# Side-chain substitutions in a minibinder against a bacterial fibronectin type-III domain

A binding site made of β-strands and their adjoining loops poses a mixed chemical problem. Aromatic rings and small aliphatic groups lie among charged and hydroxyl-bearing side chains, so a binder must cover the former without depriving the latter of water or polar partners. The site examined here belonged to a fibronectin type-III domain-containing protein from an Acidobacteriota bacterium, and the binder was a helical miniprotein of 92 residues.

Target sequence: MSRVDQGKSGELLVKVTPVQRARHYEIRYGALGTGGTPATTFGSTAIASAQKAASVDNLTPGTTYTFQVRAYGKLGFTEWSNPVQRMCI

Starting binder sequence: SLKMKLAKKLMSVLKSNDSDSVKIKKSKKALKDYLKQVKDKKQRKKKLKKANEVVTAAFEDGLDDPIGIGKMFVAAIGFSTDEAEKMFKKLQ

Co-folded model of the target and the binder:
């Protein structure tokens, strides 16, 4: 996963670095707790291409989210990426 | 549970002898039927759009593992990774 950018209010845009021989990606994300404590619950979504940034919306402005991505293809799932954090505005 | 019923239906469709075209239609229908319980109309439409795209692309890419494909289909409609892993582990 390369980066997370701000979209519209309540929306973060996840730019995924493509993996060879995989076009499908699962993105998991969780809200950090008070004081930046680790996320304990995670939502997920999937995309069928890394060409466009993946929109994750319906997020709470002012809350920081952690994001990880893994690719899926004929060789199965990759490992989860290193996490990236971004406050949603 | 309704989530487990969906997972069972998807596995049945994905393991069937149907053509890819029929599997696409049946998978999309199963996901659409599950999404009827989502009360927020905007969220329901967004999840359905993502589901339709992910289903179509899986068959375009020639993916053929029902377990992995099933996990991606339910992720497209917002199932957590933990939920999907637990459900599809039971269906192996």
């Amino acid at each position: 996963m390369s980066r997370v950018d701000q979209g519209k209010s309540g929306e973060l845009l996840v730019k995924v670095t493509p993996v060879q021989r995989a076009r499908h990606y699962e993105i998991r994300y969780g809200a950090l707790g008070t004081g930046g404590t680790p996320a304990t619950t995670f939502g997920s979504t999937a995309i069928a291409s890394a060409q466009k940034a993946a929109s994750v919306d319906n997020l709470t402005p002012g809350t920081t989210y952690t994001f990880q991505v893994r690719a899926y293809g004929k060789l199965g799932f990759t490992e989860w990426s290193n996490p990236v954090q971004r406050m949603c505005i | 549970s309704l989530k487990m019923k969906l997972a069972k239906k998807l596995m049945s469709v994905l393991k069937s002898n149907d053509s890819d075209s029929v599997k696409i239609k049946k998978s999309k229908k199963a996901l659409k039927d599950y999404l009827k319980q989502v009360k927020d109309k905007k969220q329901r439409k967004k999840k359905l759009k993502k589901a339709n795209e992910v289903v179509t692309a899986a068959f375009e890419d020639g993916l053929d593992d029902p377990i992995g494909i099933g996990k991606m289909f339910v992720a497209a409609i917002g199932f957590s990774t933990d939920e999907a892993e637990k459900m599809f582990k039971k269906l192996q």

All structures and effects were obtained by computation, and none was measured in an experiment. In the starting model, the binder met the target through helices 3, 4 and 5 and the loop between helices 3 and 4. Each variant carried one substitution in the binder and was compared with the reference, meaning the best design up to that point.

## 1. L63R

Binder L63, in the loop after helix 3, lay against target H24, Y72, G73 and K74. Its replacement by arginine was predicted to impair binding severely, and the starting design remained the reference. The variant could not be placed reliably on the target. A charged group was probably a poor substitute for leucine on this partly aromatic surface.

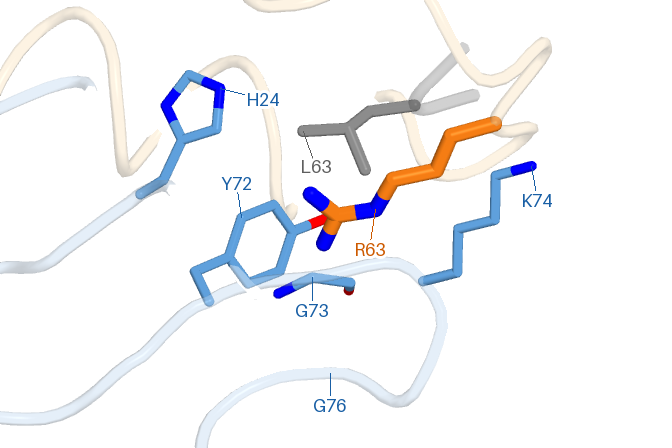
L63R laid onto the earlier pose, with the old side chain in gray, the new one in orange and target H24, Y72, G73 and K74 in blue. Each close-up shows one of several predicted models, with close polar atoms joined by dashes; only those that persist from model to model count as bonds in the text.

## 2. V54R

On helix 3, arginine replaced V54, which touched target A46 and I47. Predicted affinity was much lower, and valine was retained. No dependable binding geometry emerged, but a long cation would plausibly be difficult to accommodate where a compact hydrocarbon had met a nonpolar stretch of strand.

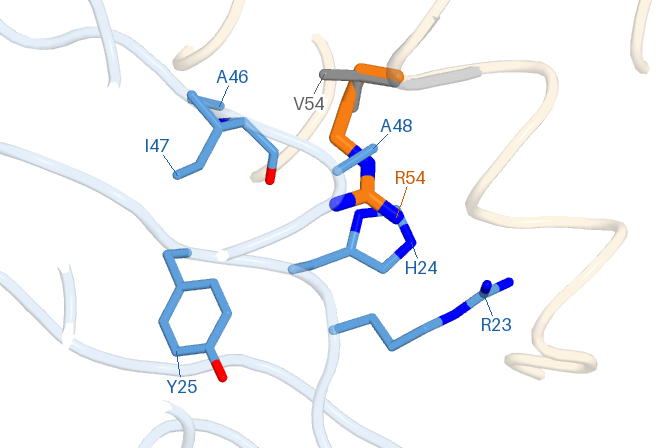
V54R superposed on the earlier pose, near target H24, A46, I47 and A48.

## 3. A75T

A75 on helix 4 rested against target E26 and was changed to threonine. The substitution was predicted to destabilize the complex greatly and was discarded. The position of the bound variant was uncertain. Threonine is larger than alanine and, being β-branched, less suited to a helix, so either crowding or helix strain may have been responsible.

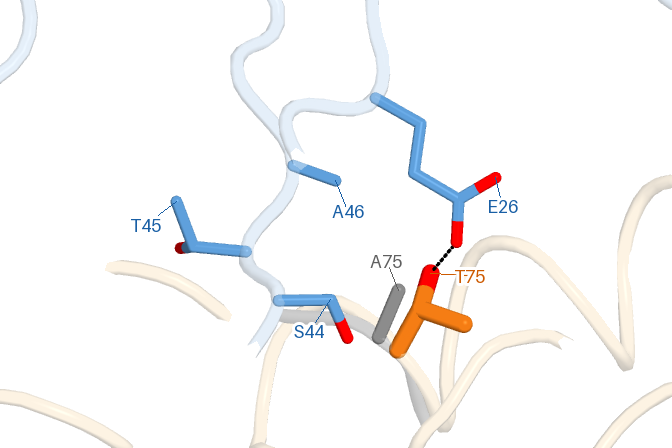
A75T with target E26, S44, T45 and A46.

## 4. E53Y

Tyrosine was introduced on helix 3 in place of E53, which only grazed target A48. This was expected to hurt binding badly, so the reference did not change. Modelling gave no trustworthy arrangement of the two chains, and the marginal contact of the original glutamate did not explain so large an effect.

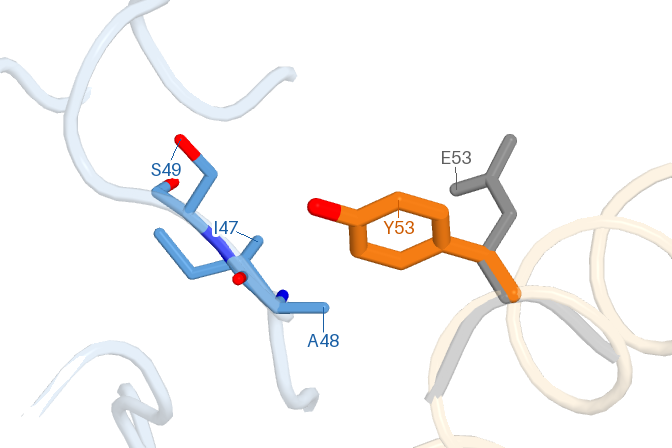
E53Y overlaid on the earlier pose, beside target I47, A48 and S49.

## 5. A58L

A58 on helix 3, whose backbone hydrogen-bonded to target H24, was replaced by leucine. The substitution was predicted to improve binding, and this variant became the reference.

The leucine lay against target H24 and Y72. Elsewhere, binder A57 gained contact with target A48 and binder D65 formed a hydrogen bond to target Y72, while binder M72 lost its contact with target E26 and binder T81 lost a hydrogen bond to target S44. The larger nonpolar side chain probably covered ring surfaces that the methyl group of alanine could not reach.

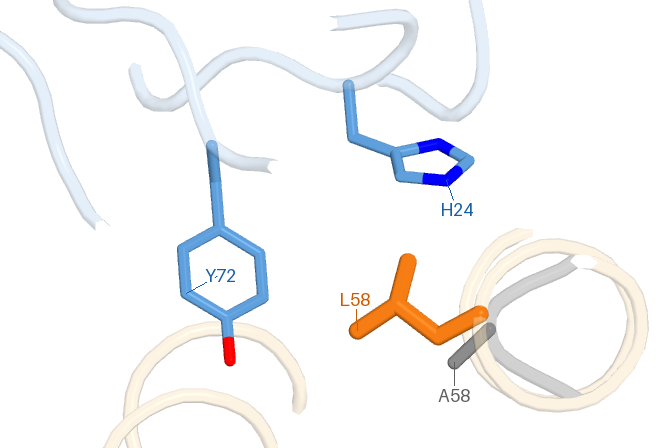
A58L with target H24 and Y72.

## 6. G68D

Aspartate replaced G68, a helix 4 residue in faint contact with target Y72 and F77. Predicted affinity was lower than for the A58L reference, and glycine was kept.

The aspartate lay against both rings, but the hydrogen bonds from binder D65 and the backbone of binder I69 to target Y72 disappeared, as did the contact of binder A57 with target A48. A carboxylate is costly to remove from water, and its presence beside these rings may also have displaced its neighbors.

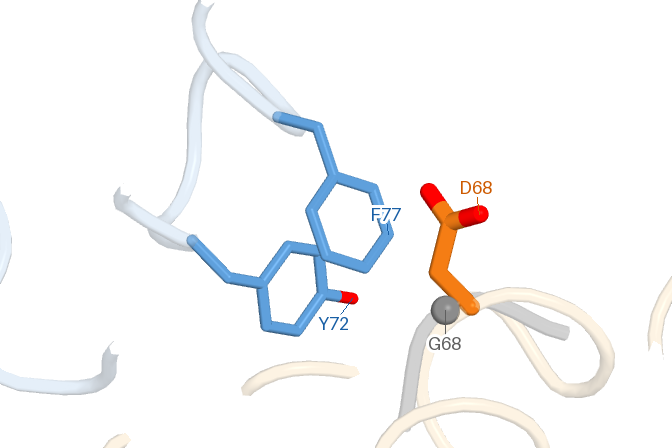
G68D beside target Y72 and F77.

## 7. D61N

D61 on helix 3 formed a salt bridge with target R23 and both touched and hydrogen-bonded to target H24. Conversion to asparagine was predicted to be highly damaging and was not carried forward. No reliable complex was obtained. Because asparagine has nearly the shape of aspartate but no charge, the result suggested that the carboxylate itself mattered, most likely as the partner of target R23.

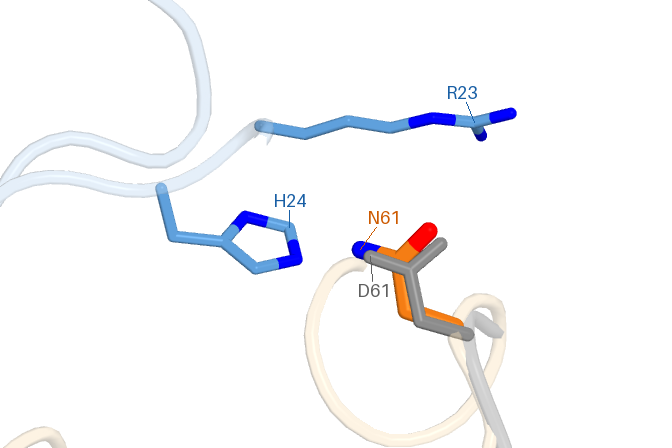
D61N placed on the earlier pose, with target R23 and H24.

## 8. M72W

Binder M72 on helix 4, which contacted target H24, Y25, A46, Y72 and F77, was exchanged for tryptophan. A large loss of affinity was predicted, and methionine stayed. The variant had no well-defined placement on the target. A rigid indole probably could not fit among residues that a slender, flexible methionine had been able to touch simultaneously.

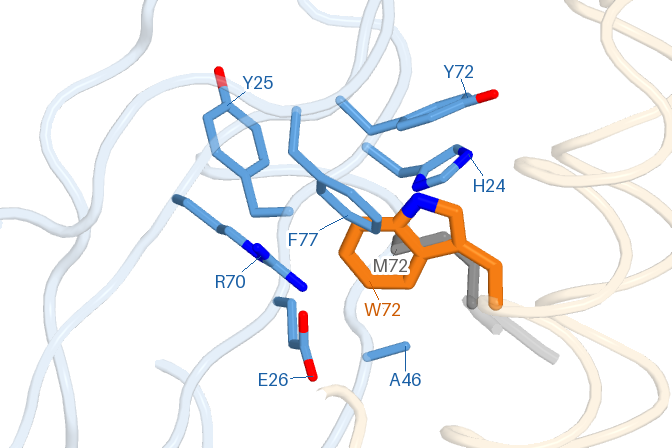
M72W among target H24, Y25, A46, Y72 and F77.

## 9. V54A

The helix 3 valine that met target A46 and I47 was shortened to alanine. This was predicted to impair binding, and the reference was unchanged.

The alanine made no persistent contact with the target. Binder A57 and L63 also lost their respective contacts with target A48 and G73, although binder E60 gained a salt bridge with target R23. Together with V54R, this suggested that the position needed a compact nonpolar group large enough to reach the strand.

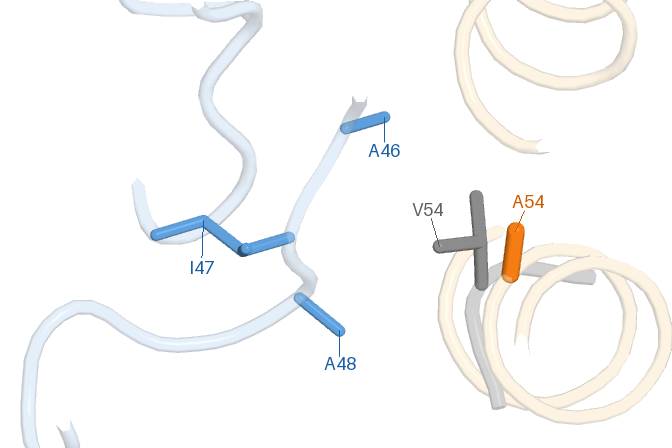
V54A opposite target A46, I47 and A48.

## 10. K50H

In the reference, K50 on helix 3 only brushed target T45, A46 and I47. Histidine at this position was predicted to be tolerated, with essentially no change in binding, and it was not adopted.

The histidine hydrogen-bonded to target T45 and the backbone of target A46 and lay against target I47, while binder A75 gained contact with target T45. The added interactions brought no net benefit, perhaps because they merely repaid the cost of withdrawing polar groups from water.

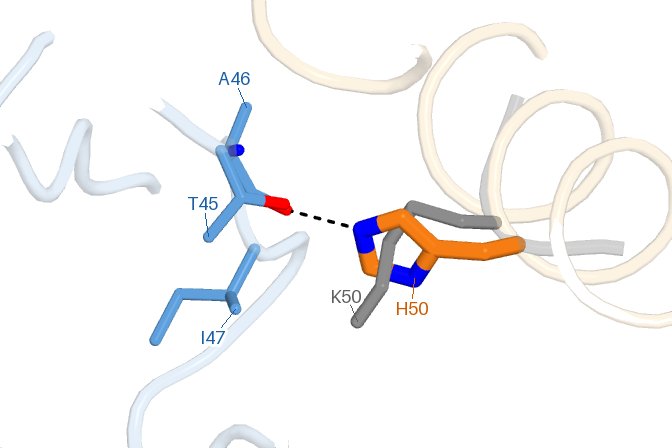
K50H with target T45, A46 and I47.

## 11. M72V

Valine took the place of binder M72, the helix 4 residue surrounded by target H24, Y25, A46, Y72 and F77. The change was predicted to destabilize the complex severely and was dropped. New contacts could not be assigned with confidence. Valine preserved nonpolar character, so its short reach and β-branched shape were the more likely problems.

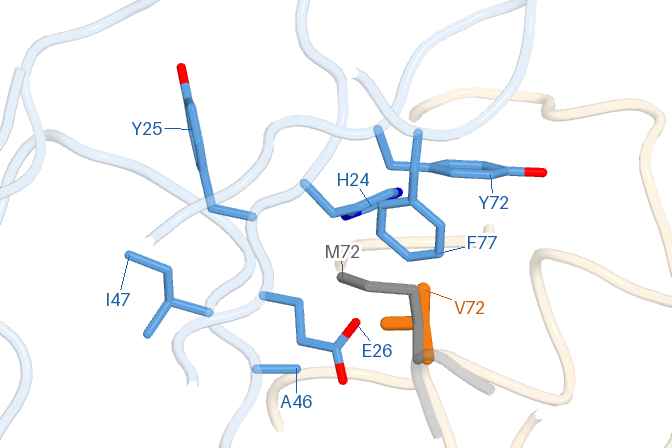
M72V near target H24, Y25, A46, Y72 and F77.

## 12. D61Y

D61, the helix 3 partner of target R23 and H24, was changed to tyrosine. Predicted affinity was far lower, and aspartate was retained.

The ring lay against target R23, H24 and G73, but the salt bridge and the hydrogen bond to H24 were gone. Binder T81 also lost its hydrogen bond to target E26, while binder K46 gained contact with target D57. As with asparagine, removal of the negative charge was the probable cause, and broader surface contact did not appear to compensate.

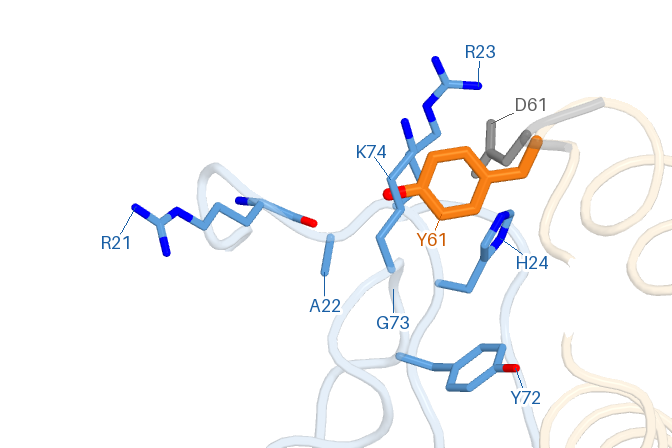
D61Y with target R23, H24, G73 and neighboring residues.

## 13. I69M

I69 on helix 4 engaged target Y72 through a backbone hydrogen bond and was replaced by methionine. The substitution was predicted to improve binding greatly, making the design with A58L and I69M the reference.

Methionine kept the backbone hydrogen bond and also laid its side chain against target Y72, with no contact changes elsewhere. Its unbranched chain could probably bend toward the ring in a way that isoleucine could not, and it may also have suited the helix better.

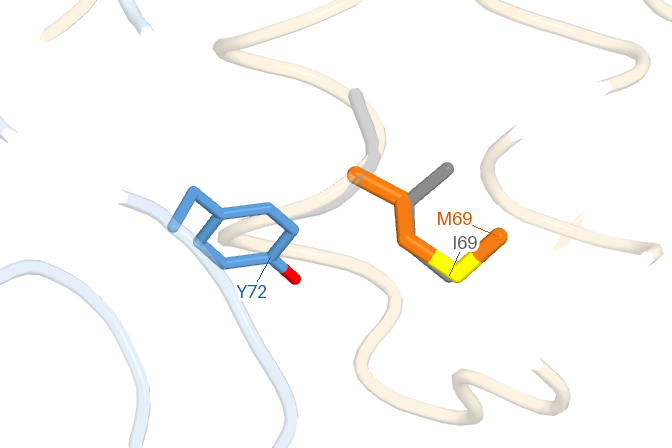
I69M beside target Y72.

## 14. K50F

Phenylalanine replaced K50, which still made only light contact from helix 3 with target T45, A46 and I47. This was expected to hurt binding severely, and lysine remained.

The ring rested on target A46. Binder A75, F79 and T81 gained interactions with target T45, S44 and F42, respectively, whereas binder V54, A57 and M72 lost theirs with target A46, A48 and H24. The pattern suggested that a bulky ring, lacking the hydrogen-bonding atoms of histidine, had shifted the binder away from established contacts.

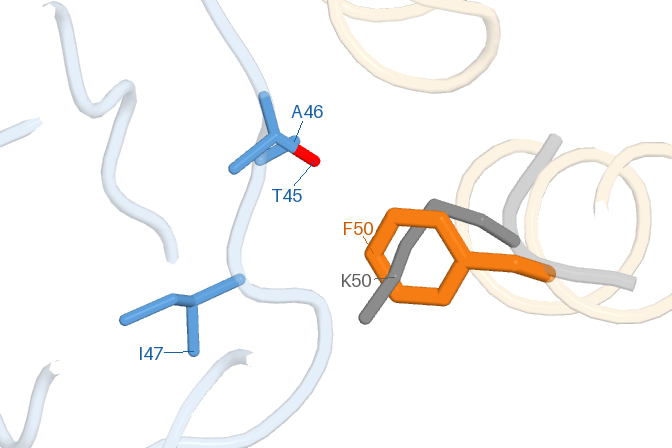
K50F opposite target T45, A46 and I47.

## 15. L63R

Arginine was placed at loop position 63 of the reference carrying A58L and I69M, in which the leucine touched target Y72, G73 and K74. As in the starting design, it was predicted to be highly damaging and was not kept.

This time the arginine could be located, lying against target Y72 and G73 and hydrogen-bonding to their backbones. However, it no longer reached target K74, and the contacts of binder M69 with target Y72 and binder A57 with target A48 were lost. The polar bonds apparently did not make up for the disrupted nonpolar packing.

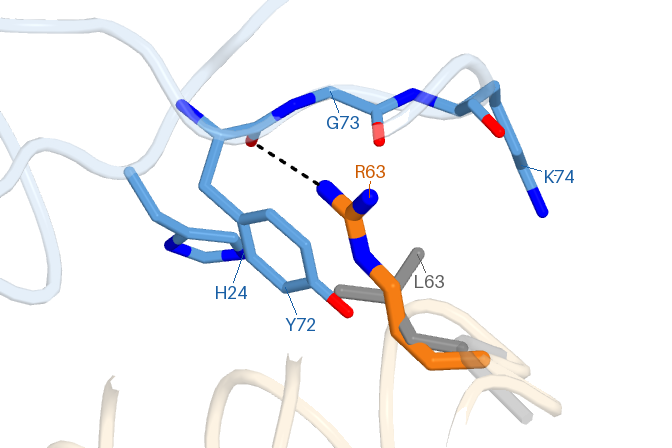
L63R with target H24, Y72, G73 and K74.

## 16. K71L

K71 on helix 4 lay against target F77 and was changed to leucine. Predicted affinity was about the same, so the reference stood. Leucine maintained the contact with that ring, suggesting that lysine had contributed through its hydrocarbon segment and that its charge mattered little here.

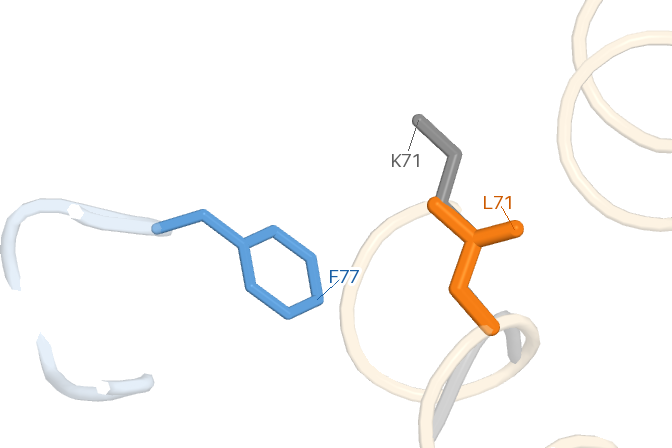
K71L beside target F77.

## 17. M72K

Lysine was substituted on helix 4 for M72, which spanned target H24, Y25, A46, Y72 and F77. This was predicted to impair binding drastically, and methionine was again retained. The computation did not settle on a credible complex. Lysine is long and flexible like methionine, so the likely penalty was the burial of a charge in largely aromatic surroundings.

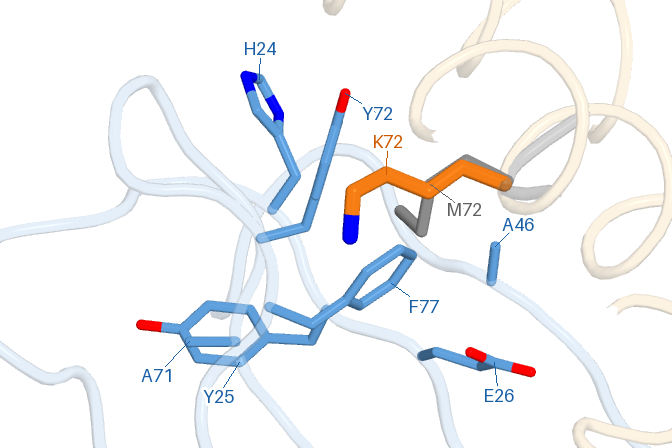
M72K superposed on the earlier pose, among target H24, Y25, A46, Y72 and F77.

## 18. L63Y

Tyrosine replaced binder L63, the loop residue adjoining target Y72, G73 and K74. The substitution was predicted to destabilize the complex and was set aside.

Tyrosine preserved those contacts and additionally touched and hydrogen-bonded to target H24. Meanwhile, binder A57, D61 and M69 ceased to pack against target A48, H24 and Y72, respectively. Like arginine, the larger side chain seemed to gain its own interactions at the expense of others.

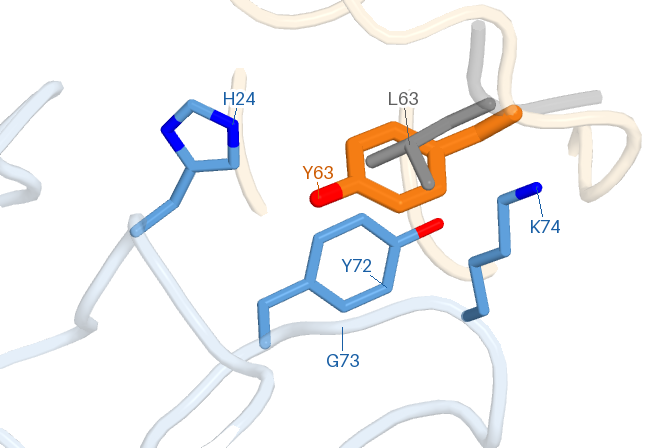
L63Y near target H24, Y72, G73 and K74.

## 19. K50R

K50 on helix 3, in glancing contact with target T45, A46 and I47, was exchanged for arginine. Predicted affinity was higher, and the variant became the reference.

Arginine lay along target A46 and I47 and hydrogen-bonded to target T45 and the backbone of target S55. Binder K46 also gained a hydrogen bond to that backbone, together with contacts to target S55 and D57. A guanidinium group on a flexible chain probably bridged the two strand segments more effectively than lysine or the shorter histidine, without the displacement suggested for phenylalanine.

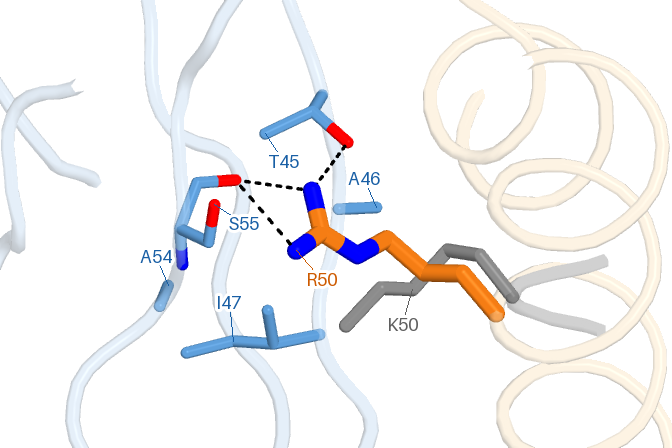
K50R with target T45, A46, I47, A54 and S55.

## The resulting design

The best design combined K50R, A58L and I69M. Its interface was modelled with confidence, and its predicted binding was far better than that of the starting design.

Final binder sequence: SLKMKLAKKLMSVLKSNDSDSVKIKKSKKALKDYLKQVKDKKQRKKKLKRANEVVTALFEDGLDDPIGMGKMFVAAIGFSTDEAEKMFKKLQ

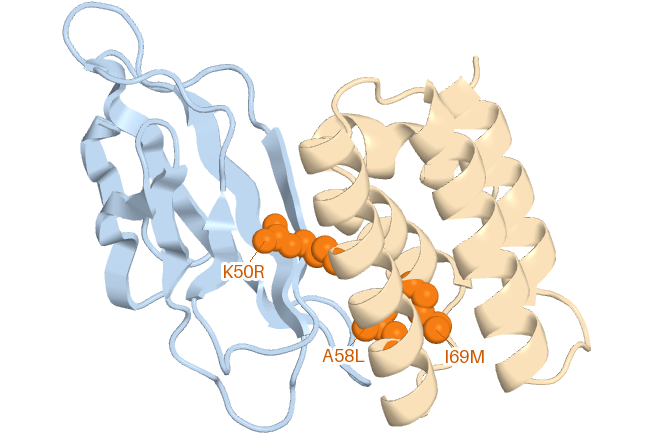
The whole final complex, with the target in pale blue, the binder in pale orange and the side chains changed by K50R, A58L and I69M as orange spheres.

## What the target asked of a binder

The predictions favored aliphatic and thioether side chains over the patch formed by target H24, Y72 and F77. On the binder, this meant leucine at positions 58 and 63 and methionine at 69 and 72. Position 72 appeared to need length, flexibility and neutrality together, whereas position 71 accepted either lysine or leucine. Valine at binder position 54 suited the adjacent surface of target A46 and I47.

Around these contacts, the predictions favored specific polar partners: aspartate at binder position 61 for target R23 and H24, and arginine at position 50 for target T45 and the S55 backbone. The final model also paired binder K46 with target D57, binder T81 with target E26 and S44, and binder E85 with target R70, although those positions were not varied.

The predictions disfavored introducing charge at binder positions 54, 63, 68 and 72, removing it at 61, shortening the side chain at 54 or 72, and replacing alanine with threonine at 75. They also argued against phenylalanine at 50, tyrosine at 53, 61 or 63, and tryptophan at 72. Added contacts alone were a poor guide, and the substitutions expected to help were those that extended the interface while leaving most of its existing packing and polar pairs in place.